# Fitting a nanobody to phosphoribosyl-ATP pyrophosphatase

The nanobody covers a mostly helical surface of phosphoribosyl-ATP pyrophosphatase from Bacillus cereus. A helix near the N-terminus presents leucines and threonines beside charged side chains, and an adjoining loop leads toward a pair of tyrosines.

Target sequence: MENTFKLLFETIEERKRNPLPESYTNYLFSKGEDKILKKIGEECTEVIIASKNNDKEELVKEMVDVLYHCFVLLAEKNIPLEDIMEEVTERNGKLSRVGDRREIDTL

Starting nanobody: EVQLVESGGGVVQPGRSLRLSCAASGFNFRFFAMHWVRQAPGKGLEWIGNINIFGATNYNPSLKSLVTISRDDSTNTLYLQMNSLRAEDTAIYYCARDSDFHKTRIEELPYWGKGTLVTVSS

Modelled complex:
């Protein structure tokens, strides 16, 4: 599983270094950050729809689309996948501090 | 320059096995899904199967029990193992590169080798 996401990200980075005219990933890089952000939002909407429809197979496909586009964003902004993995690791076992939320106090 | 060179073809008797190779150069082989396709004399293209960057394989259901696709990323080589060969397996065998994360039709693959002829004859 970890190797699968690492290899997916490495492939996205390879497309950035060595662009291909037929590649959807290269189309996204050519359109830039705002297009990639729009795709993330669109795919998140499809996740919501699939979940509300109780369509497990479609939910998995749309979740993969969200993750893929998020990885394209990381590559676009030159953020290594390792930074994400380190953040996940740092959170393991830590407690969420609800009292640190300023917005709750104003309700 | 992207190059795909198939080898290992030739004349073989029915019932025998044969292993074809596809040597890749001019690109970073490990980051591409690869396909095997064949064309029998006077017929259209027939997809045999593929192997993706994760090493997972998919096969044409009609050929699944007869073929095995593998890859060696350290030598940039794609392989097709064919078993129990029959006269109808006589064809030109091509390897083809696939770079798209999305579904691609076989005729839309942009890079192909020149092919290697396999003749199954007694």
């Amino acid at each position: 599983m970890e190797n699968t996401f690492k290899l997916l990200f490495e492939t996205i980075e390879e497309r950035k270094r060595n662009p291909l005219p037929e590649s959807y990933t290269n189309y996204l890089f050519s359109k830039g950050e705002d297009k990639i952000l729009k795709k993330i939002g669109e795919e998140c909407t499809e996740v919501i729809i699939a979940s509300k429809n109780n369509d497990k197979e479609e939910l998995v496909k749309e979740m993969v689309d969200v993750l893929y586009h998020c990885f394209v964003l990381l590559a676009e902004k030159n953020i290594p996948l390792e930074d994400i993995m380190e953040e996940v690791t740092e959170r393991n076992g830590k407690l969420s501090r609800v009292g640190d939320r300023r917005e709750i106090d104003t309700l | 320059e992207v190059q795909l060179v198939e080898s290992g073809g030739g004349v073989v008797q029915p019932g025998r096995s044969l292993r074809l190779s596809c040597a890749a150069s001019g690109f970073n082989f490990r980051f591409f899904a690869m396909h095997w396709v064949r064309q029998a004399p006077g017929k259209g293209l027939e997809w045999i199967g593929n192997i993706n960057i994760f090493g997972a394989t998919n096969y044409n259901p009609s050929l699944k029990s007869l073929v095995t696709i593998s890859r060696d990323d350290s030598t940039n080589t794609l392989y097709l193992q064919m078993n129990s060969l029959r006269a109808e397996d006589t064809a030109i065998y091509y390897c083809a590169r696939d770079s798209d994360f999305h579904k691609t039709r076989i005729e839309e693959l942009p890079y192909w080798g020149k092919g290697t002829l396999v003749t199954v004859s007694s």

Residues are numbered sequentially along each chain, not by an antibody scheme. At the start, the binder's F31 and F32 in CDR1 and I53 and F54 in CDR2 lie along the target from T4 to L20, while CDR3 reaches target residues including E22, Y24 and Y68. All structures and binding outcomes here are computed, not measured.

## 1. N28T + H102F

N28T + H102F is predicted to improve binding. The binder's H102 touches only target Y24, whereas F102 also reaches D65 and Y68; binder position 28 grazes target E14 either way. Binder R30 gains a salt bridge to target E10, and binder F101 meets target V64. A phenyl ring plausibly suits the tyrosines better than a polar imidazole, but neither substitution is tested alone. Both are carried forward.

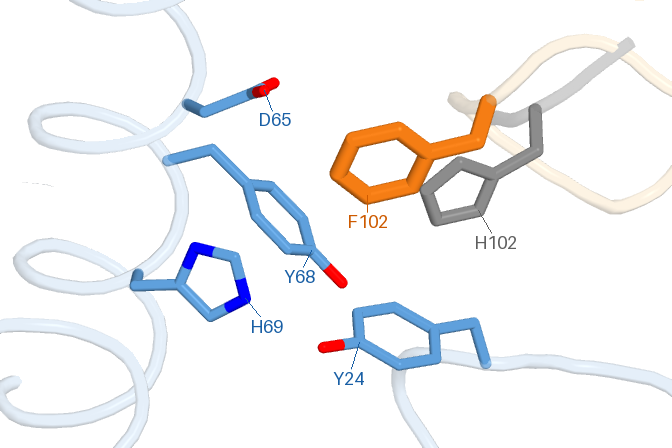
H102F beside target Y24, D65, Y68 and H69, with the old side chain gray, the new one orange and target residues blue. Here and below, any dashes link polar atoms that lie close in one sampled model; the description keeps to bonds found in a majority of the models.

## 2. F32Y + P110A

F32Y + P110A comes out behind the best design so far in the prediction and is dropped. Beforehand, binder F32 rests against target R15 and L20, and binder P110 against target E22. The variant cannot be placed reliably, so it is unclear whether the added hydroxyl or the lost proline ring is responsible.

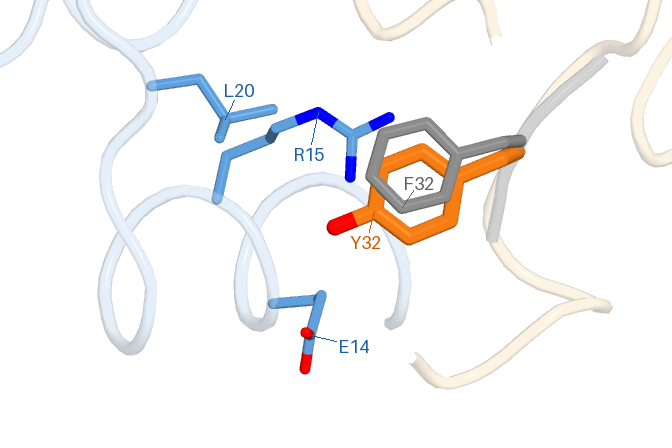
F32Y with target E14, R15 and L20.

## 3. F31Y + P110A

With F31Y + P110A, predicted binding is essentially unchanged, and the pair is not kept. Binder Y31 retains the packing against target T11 and E14 and the backbone hydrogen bond to R15, trading E10 for L7. Binder A110 still meets target E22. Elsewhere, binder R30 loses its salt bridge while binder D100 gains a hydrogen bond to the backbone of target Y24. Such exchanges may cancel, and a second kind of aromatic ring appears acceptable at position 31.

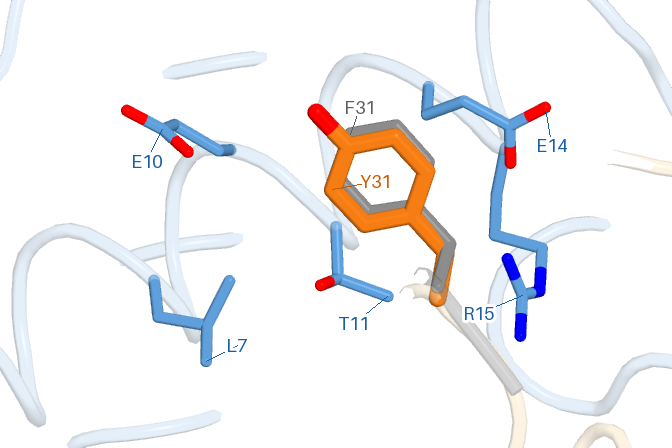
F31Y with target L7, E10, T11, E14 and R15.

## 4. T28N + F102H + K103P

T28N + F102H + K103P is predicted to destabilize the complex greatly and is discarded. No dependable bound structure emerges. The variant undoes both earlier substitutions, removing the phenyl ring from target Y24, D65 and Y68. Binder K103 has no persistent contact, but proline restricts the backbone and might additionally distort CDR3.

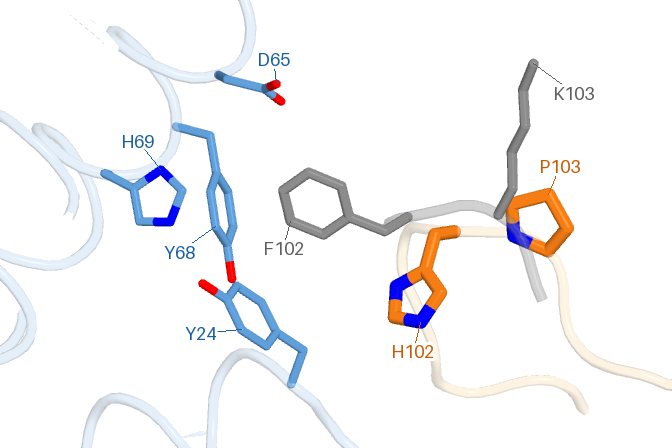
F102H + K103P with target Y24, D65, Y68 and H69.

## 5. N58S + I106P

Predicted binding is stronger with N58S + I106P, which becomes the best design so far. Neither binder position touches the target consistently, before or after. Binder F101 and F102 actually lose contact with target V64 and Y24, respectively, so the contacts do not explain the gain. An effect on loop shape is one possibility.

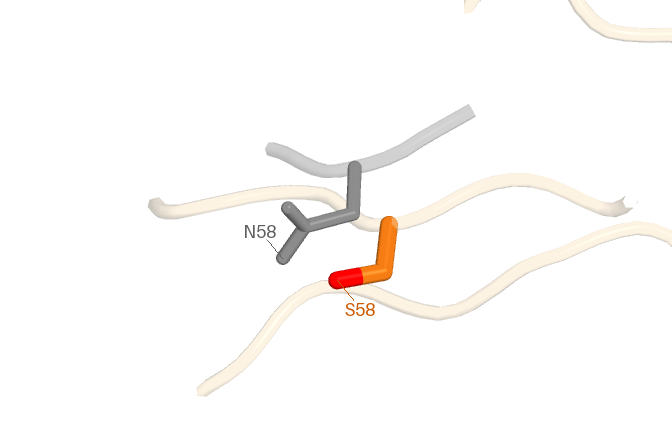
N58S, with no target residue close enough to be drawn.

## 6. R97V + F102V + P110K

R97V + F102V + P110K is predicted to impair binding and is set aside. Before the change, binder R97 forms a salt bridge with target E22, binder P110 lies against that glutamate, and binder F102 meets target Y68. Valine supplies neither a charge nor a broad ring, and the new lysine may be unable to compensate. With the variant's placement uncertain, these effects cannot be separated.

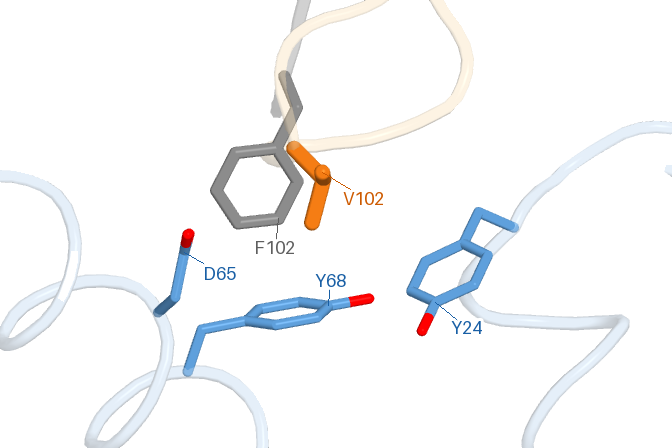
F102V with target Y24, D65 and Y68.

## 7. R30Y

The single substitution R30Y comes out behind in the prediction, so arginine stays. Binder R30 pairs with target E10, whereas Y30 leans against target L7. Binder F31 loses its own contact with that leucine, and the salt bridge from binder R97 to target E22 disappears. The tyrosine may be competing with its neighbor for the same nonpolar surface while giving up a favorable charge.

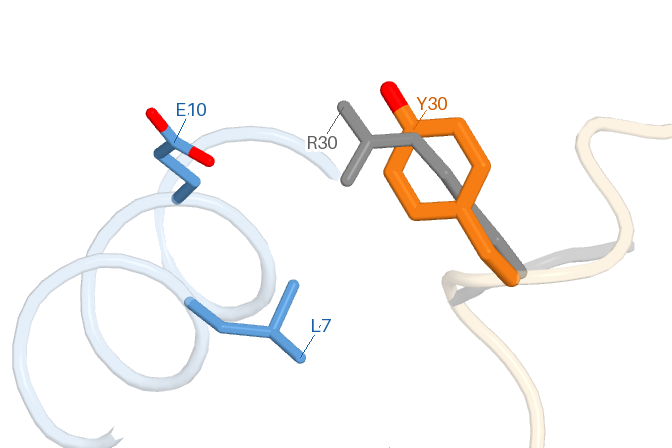
R30Y with target L7 and E10.

## 8. T28N + F32E

Predicted binding is much weaker with T28N + F32E, which has no reliable bound arrangement and is dropped. Binder T28 only brushes target E14, but binder F32 covers target R15 and L20. Although glutamate could in principle pair with arginine, it probably cannot replace a flat ring lying against arginine and leucine together. A contribution from T28N cannot be excluded.

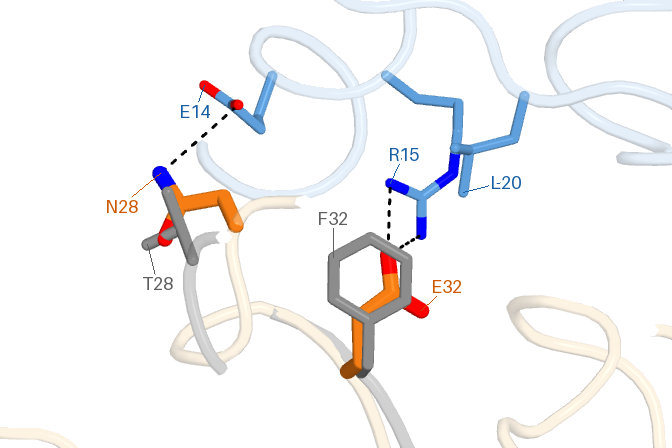
F32E + T28N with target E14, R15 and L20.

## 9. T28H + F101V + P110Y

T28H + F101V + P110Y comes out about level in the prediction and is not adopted. Binder F101 nestles among target L8, T11, I12 and Y68, while V101 only skims target L8, T11 and T25. Binder H28 and Y110 keep their predecessors' contacts. The salt bridges from binder R30 and R97 vanish, but binder S99, F102 and E108 gain packing against target L20, L8 and E22, respectively. CDR3 seems able to compensate by redistributing its contacts.

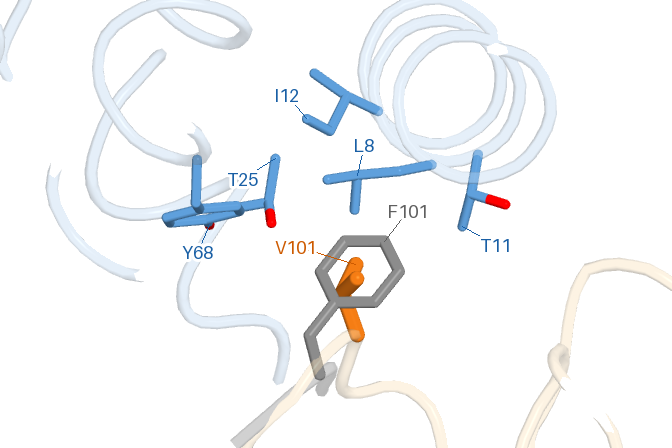
F101V with target L8, T11, I12, T25 and Y68.

## 10. F54N

F54N is predicted to impair binding severely, and phenylalanine is retained. Binder F54 lies against target T4 and L7, whereas the asparagine variant finds no convincing position on the target. Here the loss belongs to one substitution. A small polar amide is probably a poor cover for this largely nonpolar end of the helix.

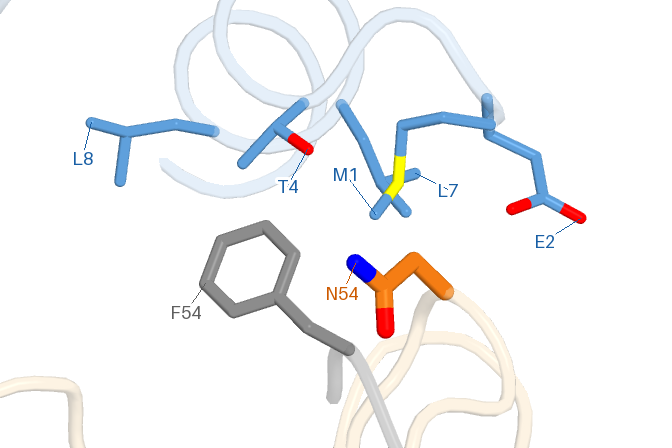
F54N with target M1, E2, T4, L7 and L8.

## 11. D98N + P110A

D98N + P110A falls far behind in the prediction and is not kept. Binder D98 has no lasting target contact, binder P110 touches target E22, and the variant's binding geometry is unresolved. The contacts offer no explanation, particularly since alanine preserves the contact with that glutamate in variant 3.

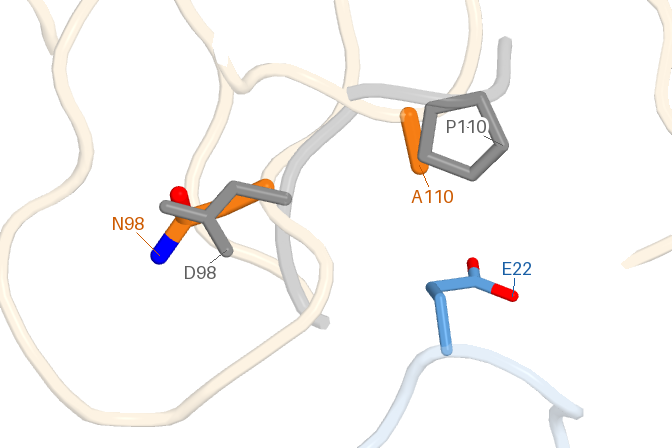
P110A + D98N with target E22.

## 12. F54H

With F54H, predicted binding is far weaker, and the substitution is discarded. The packing of binder F54 against target T4 and L7 gives way to an uncertain complex. Histidine is aromatic, but smaller and more polar than phenylalanine. Together with F54N, this suggests that the site needs hydrophobic bulk and that a ring alone is insufficient.

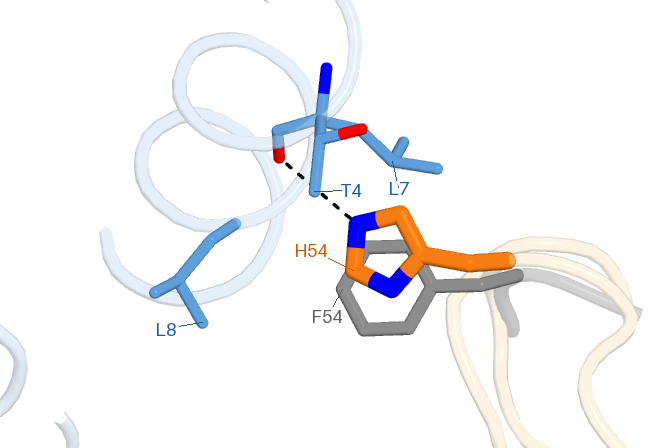
F54H with target T4, L7 and L8.

## 13. K103G + L109I + P110A

K103G + L109I + P110A is predicted to stabilize the complex, and all three substitutions are carried forward. Binder positions 103 and 109 make no regular target contact in either form, and A110 meets target E22 as proline does. Binder F101 newly reaches target R15. Glycine and the removal of a proline may let CDR3 settle differently, although no single substitution can take the credit.

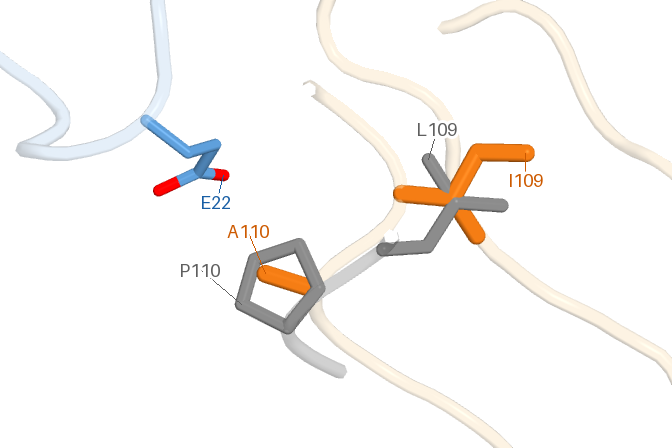
P110A + L109I with target E22.

## 14. F31H + F32Q

F31H + F32Q is predicted to weaken binding sharply and is dropped. Binder F31 spans target L7, E10, T11 and E14, and binder F32 continues the cover over target R15 and L20. The variant gives no trustworthy structure, but two more polar side chains would be expected to lose much of this continuous packing.

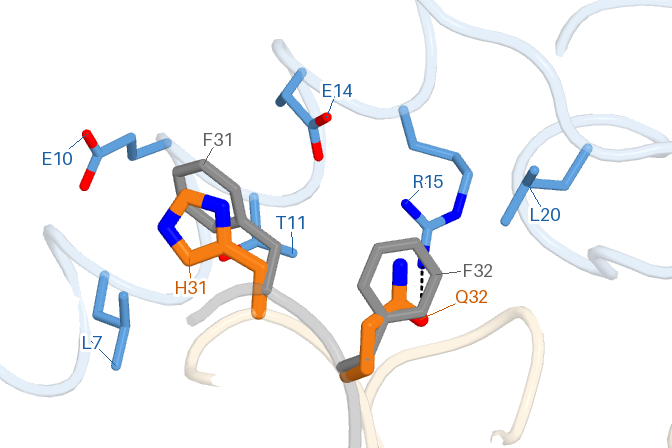
F31H + F32Q with target L7, E10, T11, E14, R15 and L20.

## 15. F31E + F101K

F31E + F101K comes out far behind in the prediction, with no well-defined binding mode, and is discarded. It removes the binder's F31 ring from the helix and its F101 ring from target L8, T11, I12 and R15. The new glutamate may be repelled by target E10 and E14, while the lysine would bring a charge into partly nonpolar surroundings beside an arginine. Either could contribute.

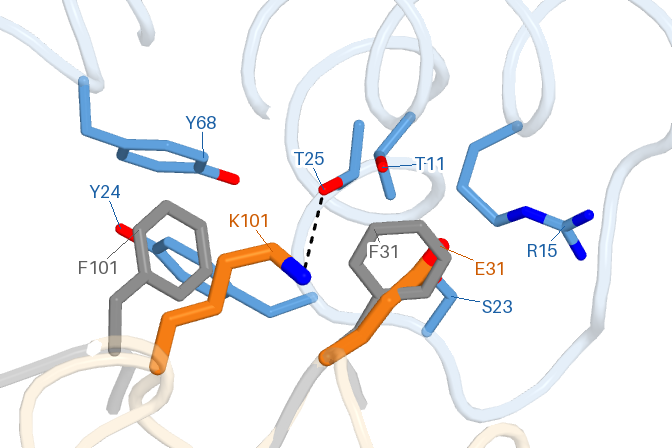
F31E + F101K, with the old binder laid onto the new pose, beside target T11, R15, S23, Y24, T25 and Y68.

## 16. R30Q + F31T

R30Q + F31T is predicted to destabilize the complex greatly and is not retained. In the best design so far, binder R30 merely brushes target L7, whereas binder F31 packs broadly along the helix. The short threonine is therefore the likelier cause, though the substitutions are not separated and the new contacts cannot be established.

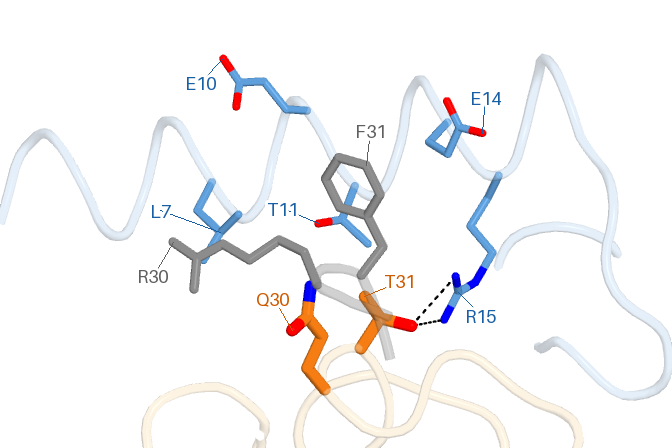
F31T + R30Q with target L7, E10, T11, E14 and R15.

## 17. D98N

D98N alone is predicted to improve binding and is kept. It removes a negative charge with little change in size, but neither residue at binder position 98 contacts the target steadily, so the cause is unclear. Variant 11 also contains N98 and A110, yet falls far behind. The two sequences differ only by K103G + L109I, which suggests that the effect of a CDR3 substitution depends on the rest of the loop.

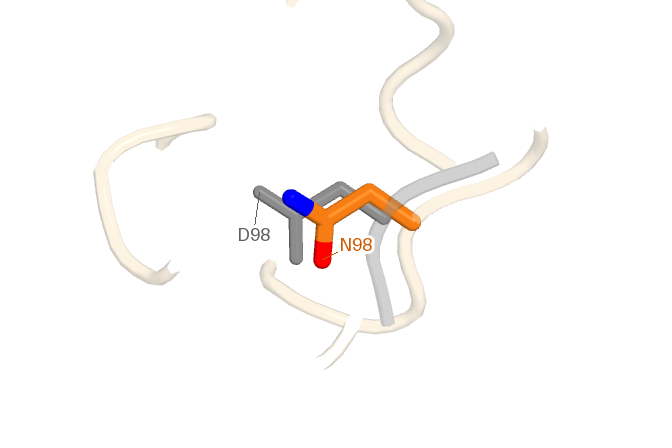
D98N, with no target residue near enough to be shown.

## The final design and what the target favors

The best design overall carries N28T + N58S + D98N + H102F + K103G + I106P + L109I + P110A. Its predicted binding is much stronger than that of the starting nanobody, and its interface is modelled with moderate confidence.

Final nanobody: EVQLVESGGGVVQPGRSLRLSCAASGFTFRFFAMHWVRQAPGKGLEWIGNINIFGATSYNPSLKSLVTISRDDSTNTLYLQMNSLRAEDTAIYYCARNSDFFGTRPEEIAYWGKGTLVTVSS

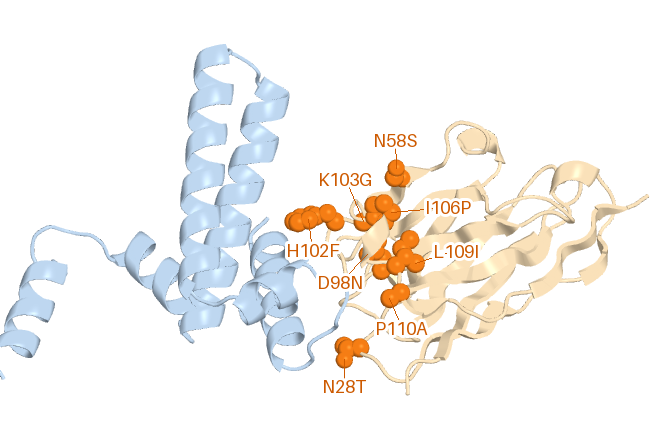
The whole final complex, with the target pale blue, the binder pale orange and side chains that differ from the start as orange spheres.

The predictions favor large hydrophobic side chains along the target's N-terminal helix. Binder F54 covers target T4, L7 and L8, and its importance is the best supported, since it is tested alone. Binder F31 and F32 extend the cover to target R15 and L20, with tyrosine apparently tolerated at position 31. Binder I53, never varied, adds contact with target L7 and T11. At binder position 30, arginine is preferred to tyrosine, although its salt bridge to target E10 comes and goes.

CDR3 appears more adaptable. Binder F101 packs widely between target L8 and Y68, yet valine is tolerated there in one combination. In the final complex, binder S99, E108 and A110 gather around target E22 and binder R105 meets target Y24, while binder R97 and F102 are no longer among the main contacts. Several predicted gains involve positions without steady target contact, and these are best judged in the context of the whole loop.

The predictions chiefly disfavor small or polar replacements for binder F54, and combinations that put small, polar or charged residues in place of binder F31 or F32. They favor keeping these rings against the target and adjusting the loops around them.